# Designing a minibinder against the regulator of nucleoside diphosphate kinase

Target, the regulator of nucleoside diphosphate kinase: MPPSILVSSHDLARLEAMLESSALNNHPAAAALADELGRARVVPPDQIPGDVVTMHSRIECEDELHGERHTLTLVYPHEADVQHSRISVLAPVGTALLGLSVGQSIDWRAPGGRDLRLRVTAVHDQPEAAGDFRR

Starting minibinder: MRVILESIKEENGRVKIVFRLERRGYSGRVRANIPKEEAIRVLKKHAKDIEEFAQKDEEPDEETYEKIEELFKELKIPNVKLILLVGGN

This is the structural model for those sequences.
Amino acid sequence: MPPSILVSSHDLARLEAMLESSALNNHPAAAALADELGRARVVPPDQIPGDVVTMHSRIECEDELHGERHTLTLVYPHEADVQHSRISVLAPVGTALLGLSVGQSIDWRAPGGRDLRLRVTAVHDQPEAAGDFRR
Amino acid sequence: MRVILESIKEENGRVKIVFRLERRGYSGRVRANIPKEEAIRVLKKHAKDIEEFAQKDEEPDEETYEKIEELFKELKIPNVKLILLVGGN
């Protein structure tokens, strides 16, 4: 059963507008994200907790099985650049991380067939925490 | 996951290389920019593997994963472990 997620009303509006684009019609990644958003708890941006992964948040996560650590920023697809740690929300791992809180984990099958358990360990530069509700 | 050598361009003694990483439902691009002499050496060394990476439409086994990681590191691509975690984007 997937974990319950929190999404700001601002992020939800932008993500829904993105998902309406013709470029994403019949796109499996868009369908997966839409499913996640359909189950999300929606809160105003000024009420979202500072430890929740929101769009443009920089997060730290850890593979609990192998001890590997990663830092990434969750972004919209046109901003994606994995070589600079900007991960698209449409990437499967990005969809899975959106709306999680520090301490929550996801199960992930990495390339190479290796099972991972990724735990969110920190949320940094969350726009909502800095009063930026428009990013 | 398929790893596809999409383009190679030489400019001013350097070679710009683009790979496209494809998984079902998503794809992304990874770029290298290294001196020409080094690019030639690395691409020749890994030529057979590169051909095979483009043809596999399944998750790489551990050996293939290590070969992709070695190729990208020799091409001086940053964040290889994150790239391979997320599949290129």

Every structure here was predicted, and every binding outcome was inferred from those models rather than measured.

## Round 1: P78K

The binder loop swap P78K was predicted to stabilize the complex. Proline had rested against target Q83, which lysine only grazed. Elsewhere, binder E59 met target A110, while target R114 gained packing from binder E62 and a backbone hydrogen bond with binder P60. Binder G25, I77 and V86 lost contacts. Since lysine itself contributed little contact, removing the rigid proline may have let the binder settle differently. This design became the parent, the base for further swaps.

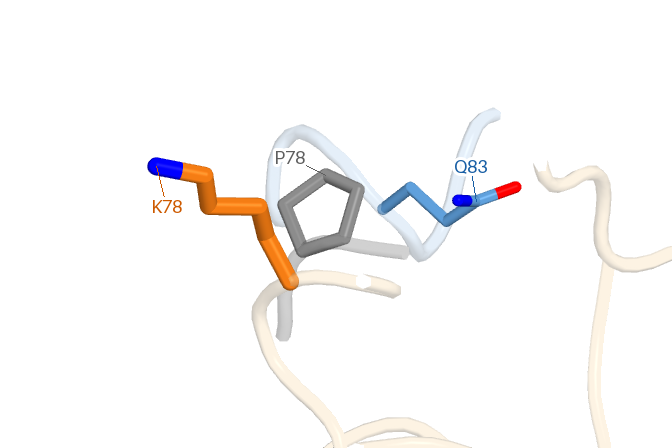
P78K beside target Q83, with the old side chain in gray, the new one in orange and target residues in blue. Each close-up shows one of several predicted models, with close polar atoms joined by dashes; the discussion ignores those that don't recur across predictions.

## Round 2: K81Y

In binder helix 3, K81Y had a negative predicted effect. Lysine had formed a salt bridge with target E68, whereas tyrosine lay against target H70 and P111. The recently gained contacts with target A110 and R114 also disappeared. Aromatic packing apparently did not make up for these and the lost charge pair, so the parent kept K81.

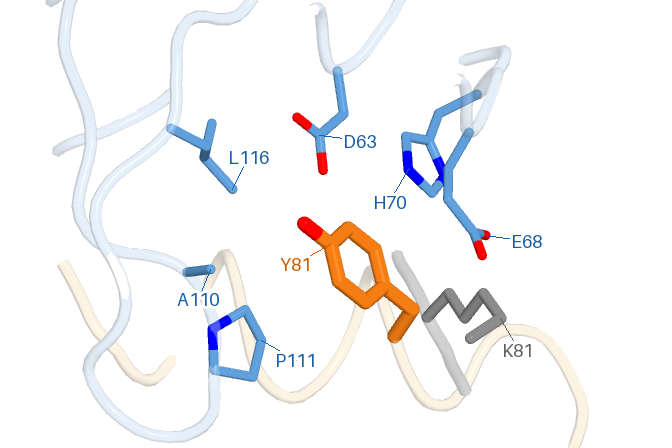
K81Y with nearby target residues, including E68, H70 and P111.

## Round 3: E70K, L85Y and N89P

Together, E70K, L85Y and N89P were predicted to destabilize the complex. Binder L85, in helix 3, had nestled against target H70, L116 and L118; tyrosine met target R114 instead, and the binder shifted. At the binder's tail, proline lost the contacts N89 had made with target A80, D81 and V82. Binder position 70, in helix 2, had no consistent partner either way. Losing leucine's hydrophobic fit is a plausible cause, but no swap was isolated, and none was kept.

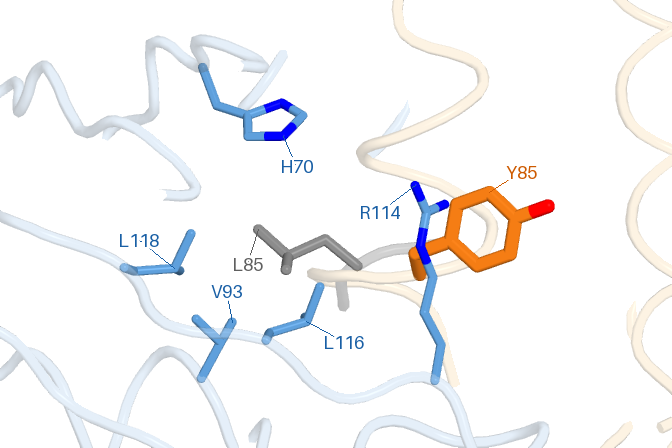
L85Y among target H70, V93, R114, L116 and L118.

## Round 4: N79S

N79S, in the loop before binder helix 3, was predicted to destabilize the complex greatly. Asparagine had hydrogen-bonded to target S85 and the backbone of target V82 and Q83. Serine held only Q83, and binder P60 and E62 lost their contacts with target R114. The longer amide, with its separate donor and acceptor, probably bridged this target loop in a way a short hydroxyl could not. N79 stayed.

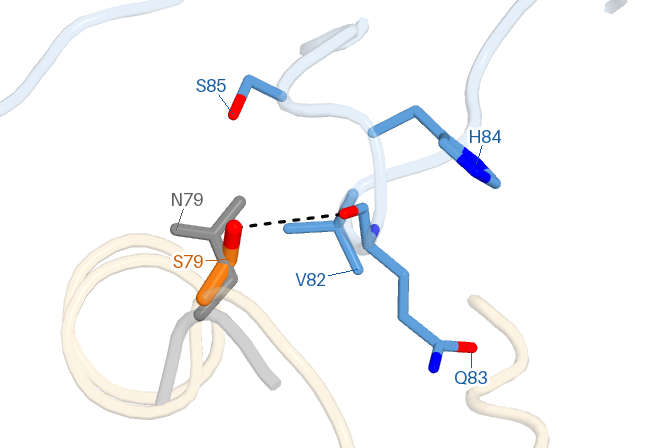
N79S beside target V82, Q83, H84 and S85.

## Round 5: L82A

For L82A, in binder helix 3, the predicted effect was strongly negative. Leucine had sat among target H70, L72, V82, S85 and I87. With alanine, the binder could not be placed reliably, so its new contacts were unknown. A methyl group was probably too small to fill this largely nonpolar patch, and the parent was unchanged.

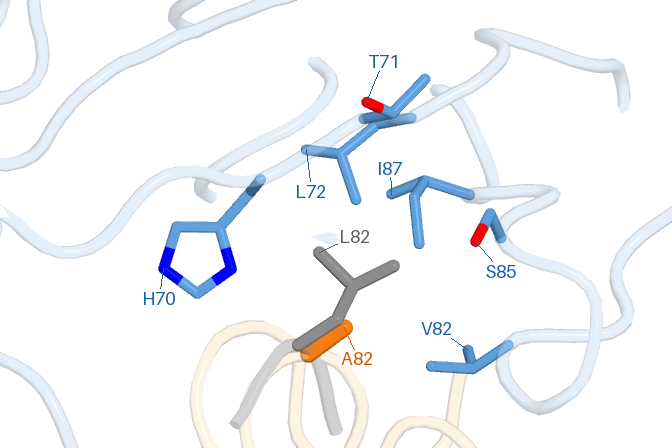
L82A with target H70, L72, V82, S85 and I87.

## Round 6: Y26R

Y26R, in binder strand 3, was predicted to destabilize the complex. Tyrosine had spread across target S88, L90, A91 and P92, of which arginine retained only P92. A flat ring likely covered this mostly hydrophobic surface better than a flexible, charged chain. The swap was dropped.

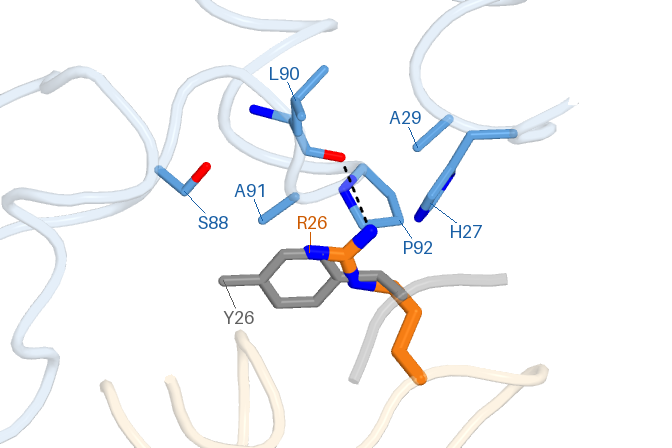
Y26R near target S88, L90, A91 and P92.

## Round 7: L82H

The binder swap L82H had a large negative predicted effect and was discarded. Leucine's seat around target L72, V82 and I87 gave way to a model with no trustworthy binding arrangement. Histidine has roughly leucine's bulk but is polar and planar, which suggests that the site favored nonpolar character and shape as well as size.

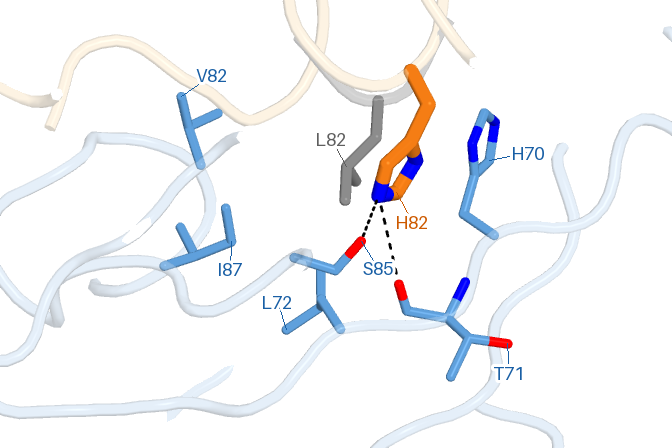
L82H among target H70, L72, V82, S85 and I87.

## Round 8: G25T

G25T, in the loop before binder strand 3, had a positive predicted effect. Glycine had only skimmed target H27, P28 and A29, whereas threonine pressed against P28. Adding a small side chain there may have outweighed the loss of binder N89's contacts with target A80, D81 and V82. The new parent carried G25T and P78K.

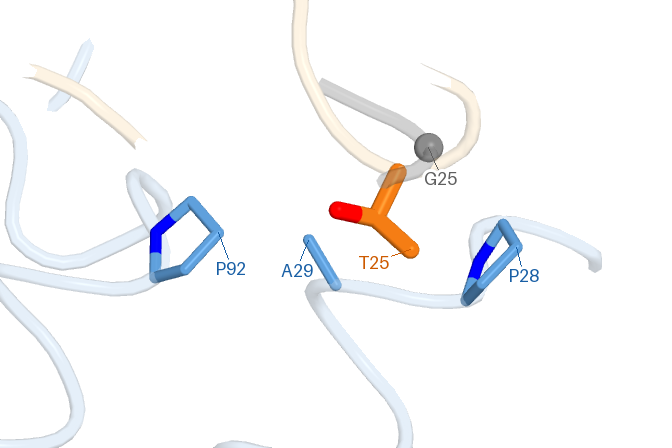
G25T beside target P28, A29 and P92.

## Round 9: Y65A

In binder helix 2, Y65A was predicted to destabilize the complex severely. Tyrosine had both leaned on target R114 and hydrogen-bonded to it, while the alanine variant had no dependable placement. This parent may have relied on that attachment, and it kept Y65.

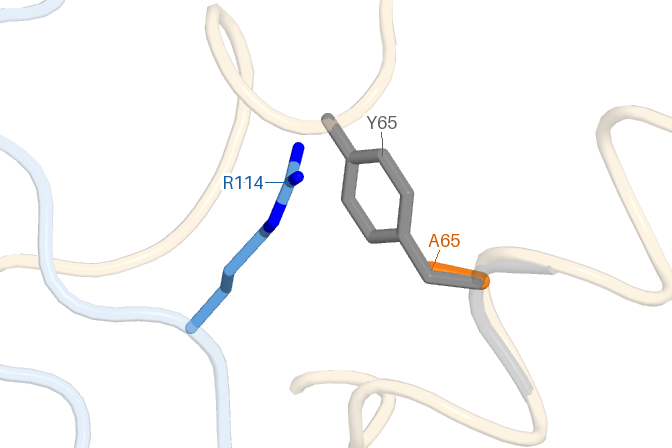
Y65A laid onto the parent's pose, with target R114.

## Round 10: R29I, Y65A and G87M

The combination of R29I, Y65A and G87M was predicted to stabilize the complex. Binder A65 rested on target P111, replacing tyrosine's hold on target R114. Binder I29, in strand 3, brushed target V82 and Q83, much as arginine had brushed Q83. In helix 3, binder M87 lightly touched target P111, where glycine had lacked a steady partner.

Other contacts rearranged. Binder P60 met target P111 and moved its backbone hydrogen bond from target R114 to G112. Binder L85 gained a backbone hydrogen bond to target W108, while binder T25 and Y26 lost target P28 and S88, respectively.

Given how Y65A fared alone, one or both companions apparently changed its effect, perhaps by supporting this new fit around target P111. No single swap could be credited, and all three entered the parent.

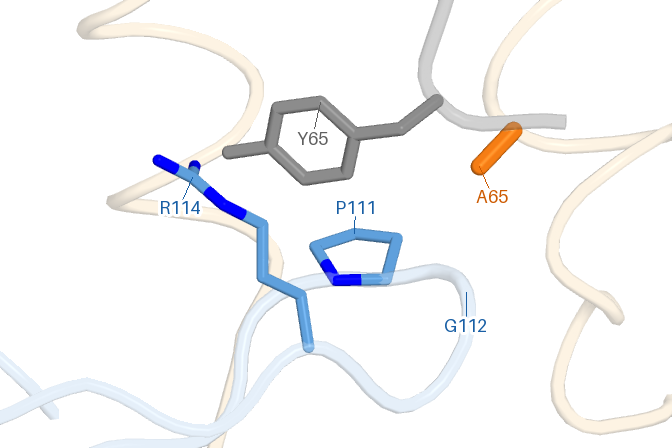
Y65A with target P111, G112 and R114.

## Round 11: E62Q

E62Q, in binder helix 2, left predicted stability essentially unchanged. Glutamate and glutamine each made only glancing contact with target G112, so the charge seemed to matter little in this arrangement. The parent retained E62.

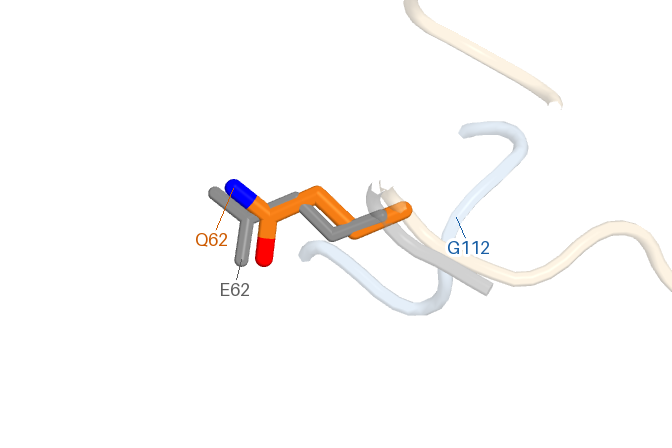
E62Q beside target G112.

## Round 12: K78E

The predicted effect of the binder swap K78E was about neutral. Both side chains sat at the fringe of target Q83 and H84. Tolerance of a reversed charge supports the idea that round 1 owed more to removing proline than to adding a positive charge. K78 remained.

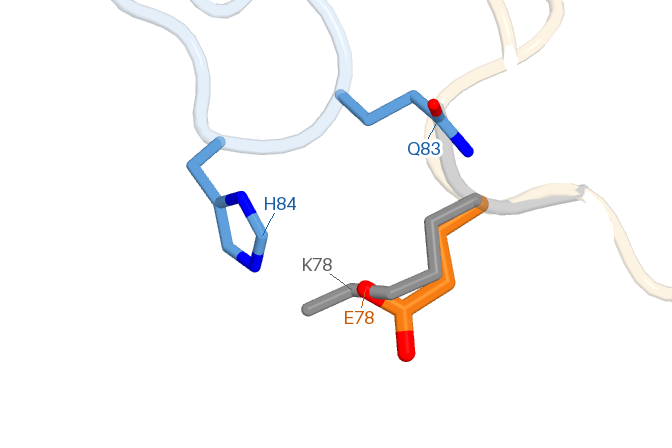
K78E near target Q83 and H84.

## Round 13: L82E

The binder swap L82E was predicted to destabilize the complex. Glutamate hydrogen-bonded to target H70 but gave up leucine's packing across the patch. Nearby, binder N79 lost its hydrogen bonds to target V82 and S85. A carboxylate is costly to bury and probably suited this nonpolar site poorly, so leucine stayed.

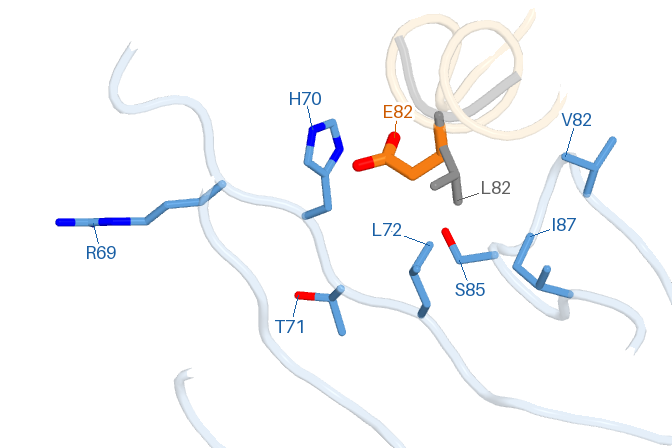
L82E with target H70, L72, V82, S85 and I87.

## Round 14: I83W

With I83W in binder helix 3, the predicted effect was negative. Isoleucine and tryptophan both lay against target V82, so the contacts did not explain the difference. The parent kept I83.

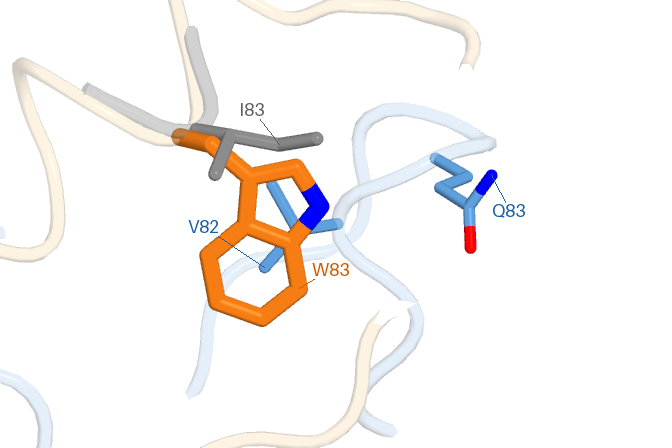
I83W beside target V82 and Q83.

## Round 15: I29M

I29M, in binder strand 3, was predicted to destabilize the complex. Either residue scarcely reached target V82 and Q83. However, binder P60 and A65 came away from target P111, and P60 lost its hydrogen bond with target G112. Binder T25 regained target P28, and binder E62 formed a salt bridge with target R114. Isoleucine, whose branched shape suits strands, may have supported the fit around target P111 indirectly. It was retained.

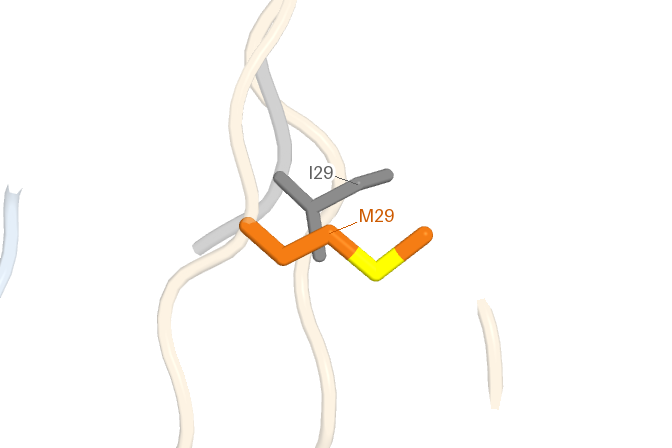
I29M, with no target residue close enough to be drawn.

## Round 16: P60Y, I83F and G88I

Combining P60Y, I83F and G88I had a strongly negative predicted effect. Binder loop residue Y60 kept the backbone hydrogen bond with target G112 but lay on target G113 and R114 rather than P111. Binder F83 touched target Q83 as well as V82. In the tail, binder I88 reached target R114 and L116, where glycine had skirted target W108 through P111.

Meanwhile, binder A65 left target P111, binder N79 stopped packing against target Q83, and binder L85 lost its hydrogen bond to target W108. The added bulk may have displaced these contacts, though no swap could be blamed individually. None was kept.

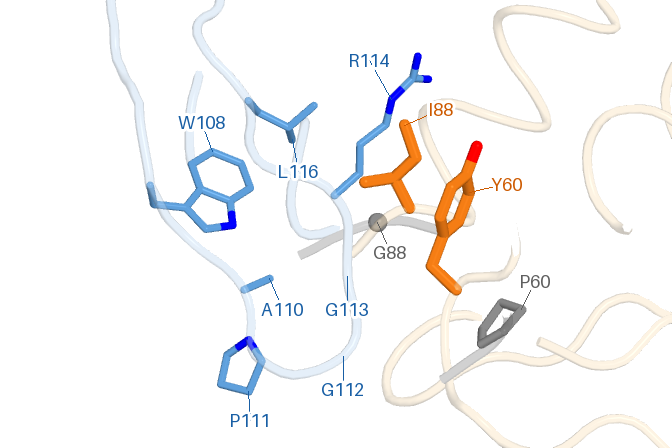
P60Y and G88I with target W108, P111, G112, G113, R114 and L116.

## The final design

The best design came from round 10 and carried G25T, R29I, Y65A, P78K and G87M. Its interface was modelled with confidence, and the swaps together were predicted to stabilize the complex greatly relative to the start.

Final sequence: MRVILESIKEENGRVKIVFRLERRTYSGIVRANIPKEEAIRVLKKHAKDIEEFAQKDEEPDEETAEKIEELFKELKIKNVKLILLVMGN

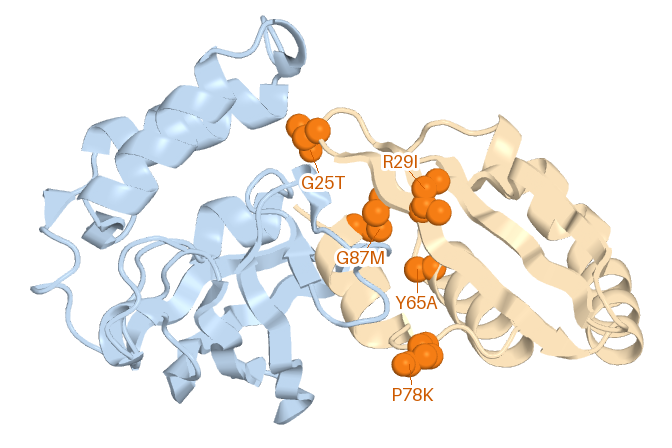
The final complex, with the target in pale blue, the binder in pale orange and side chains that differ from the start as orange spheres.

## What this target wants from a binder

The predictions favored an aliphatic face on binder helix 3, centered on L82 against target H70, L72, V82, S85 and I87. Alanine, histidine and glutamate all fared worse there. Binder I83, L85 and V86 extended that face, and isoleucine was preferred to tryptophan at position 83.

Around it, the models favored binder N79's amide for hydrogen bonding to the target loop from V82 to S85, binder K81's positive charge opposite target E68, and binder Y26's ring over target A91 and P92. Threonine was preferred to glycine at binder position 25. At binder position 78, lysine was preferred to proline, although charge seemed unimportant there and at position 62.

Near target P111 and G112, the favored arrangement used binder P60 and A65, but alanine succeeded only in the company of binder I29 and M87. The predictions argued against making that swap alone, shortening binder N79, trading away the salt bridge to target E68, or adding bulk at binder positions 60, 83 and 88 together.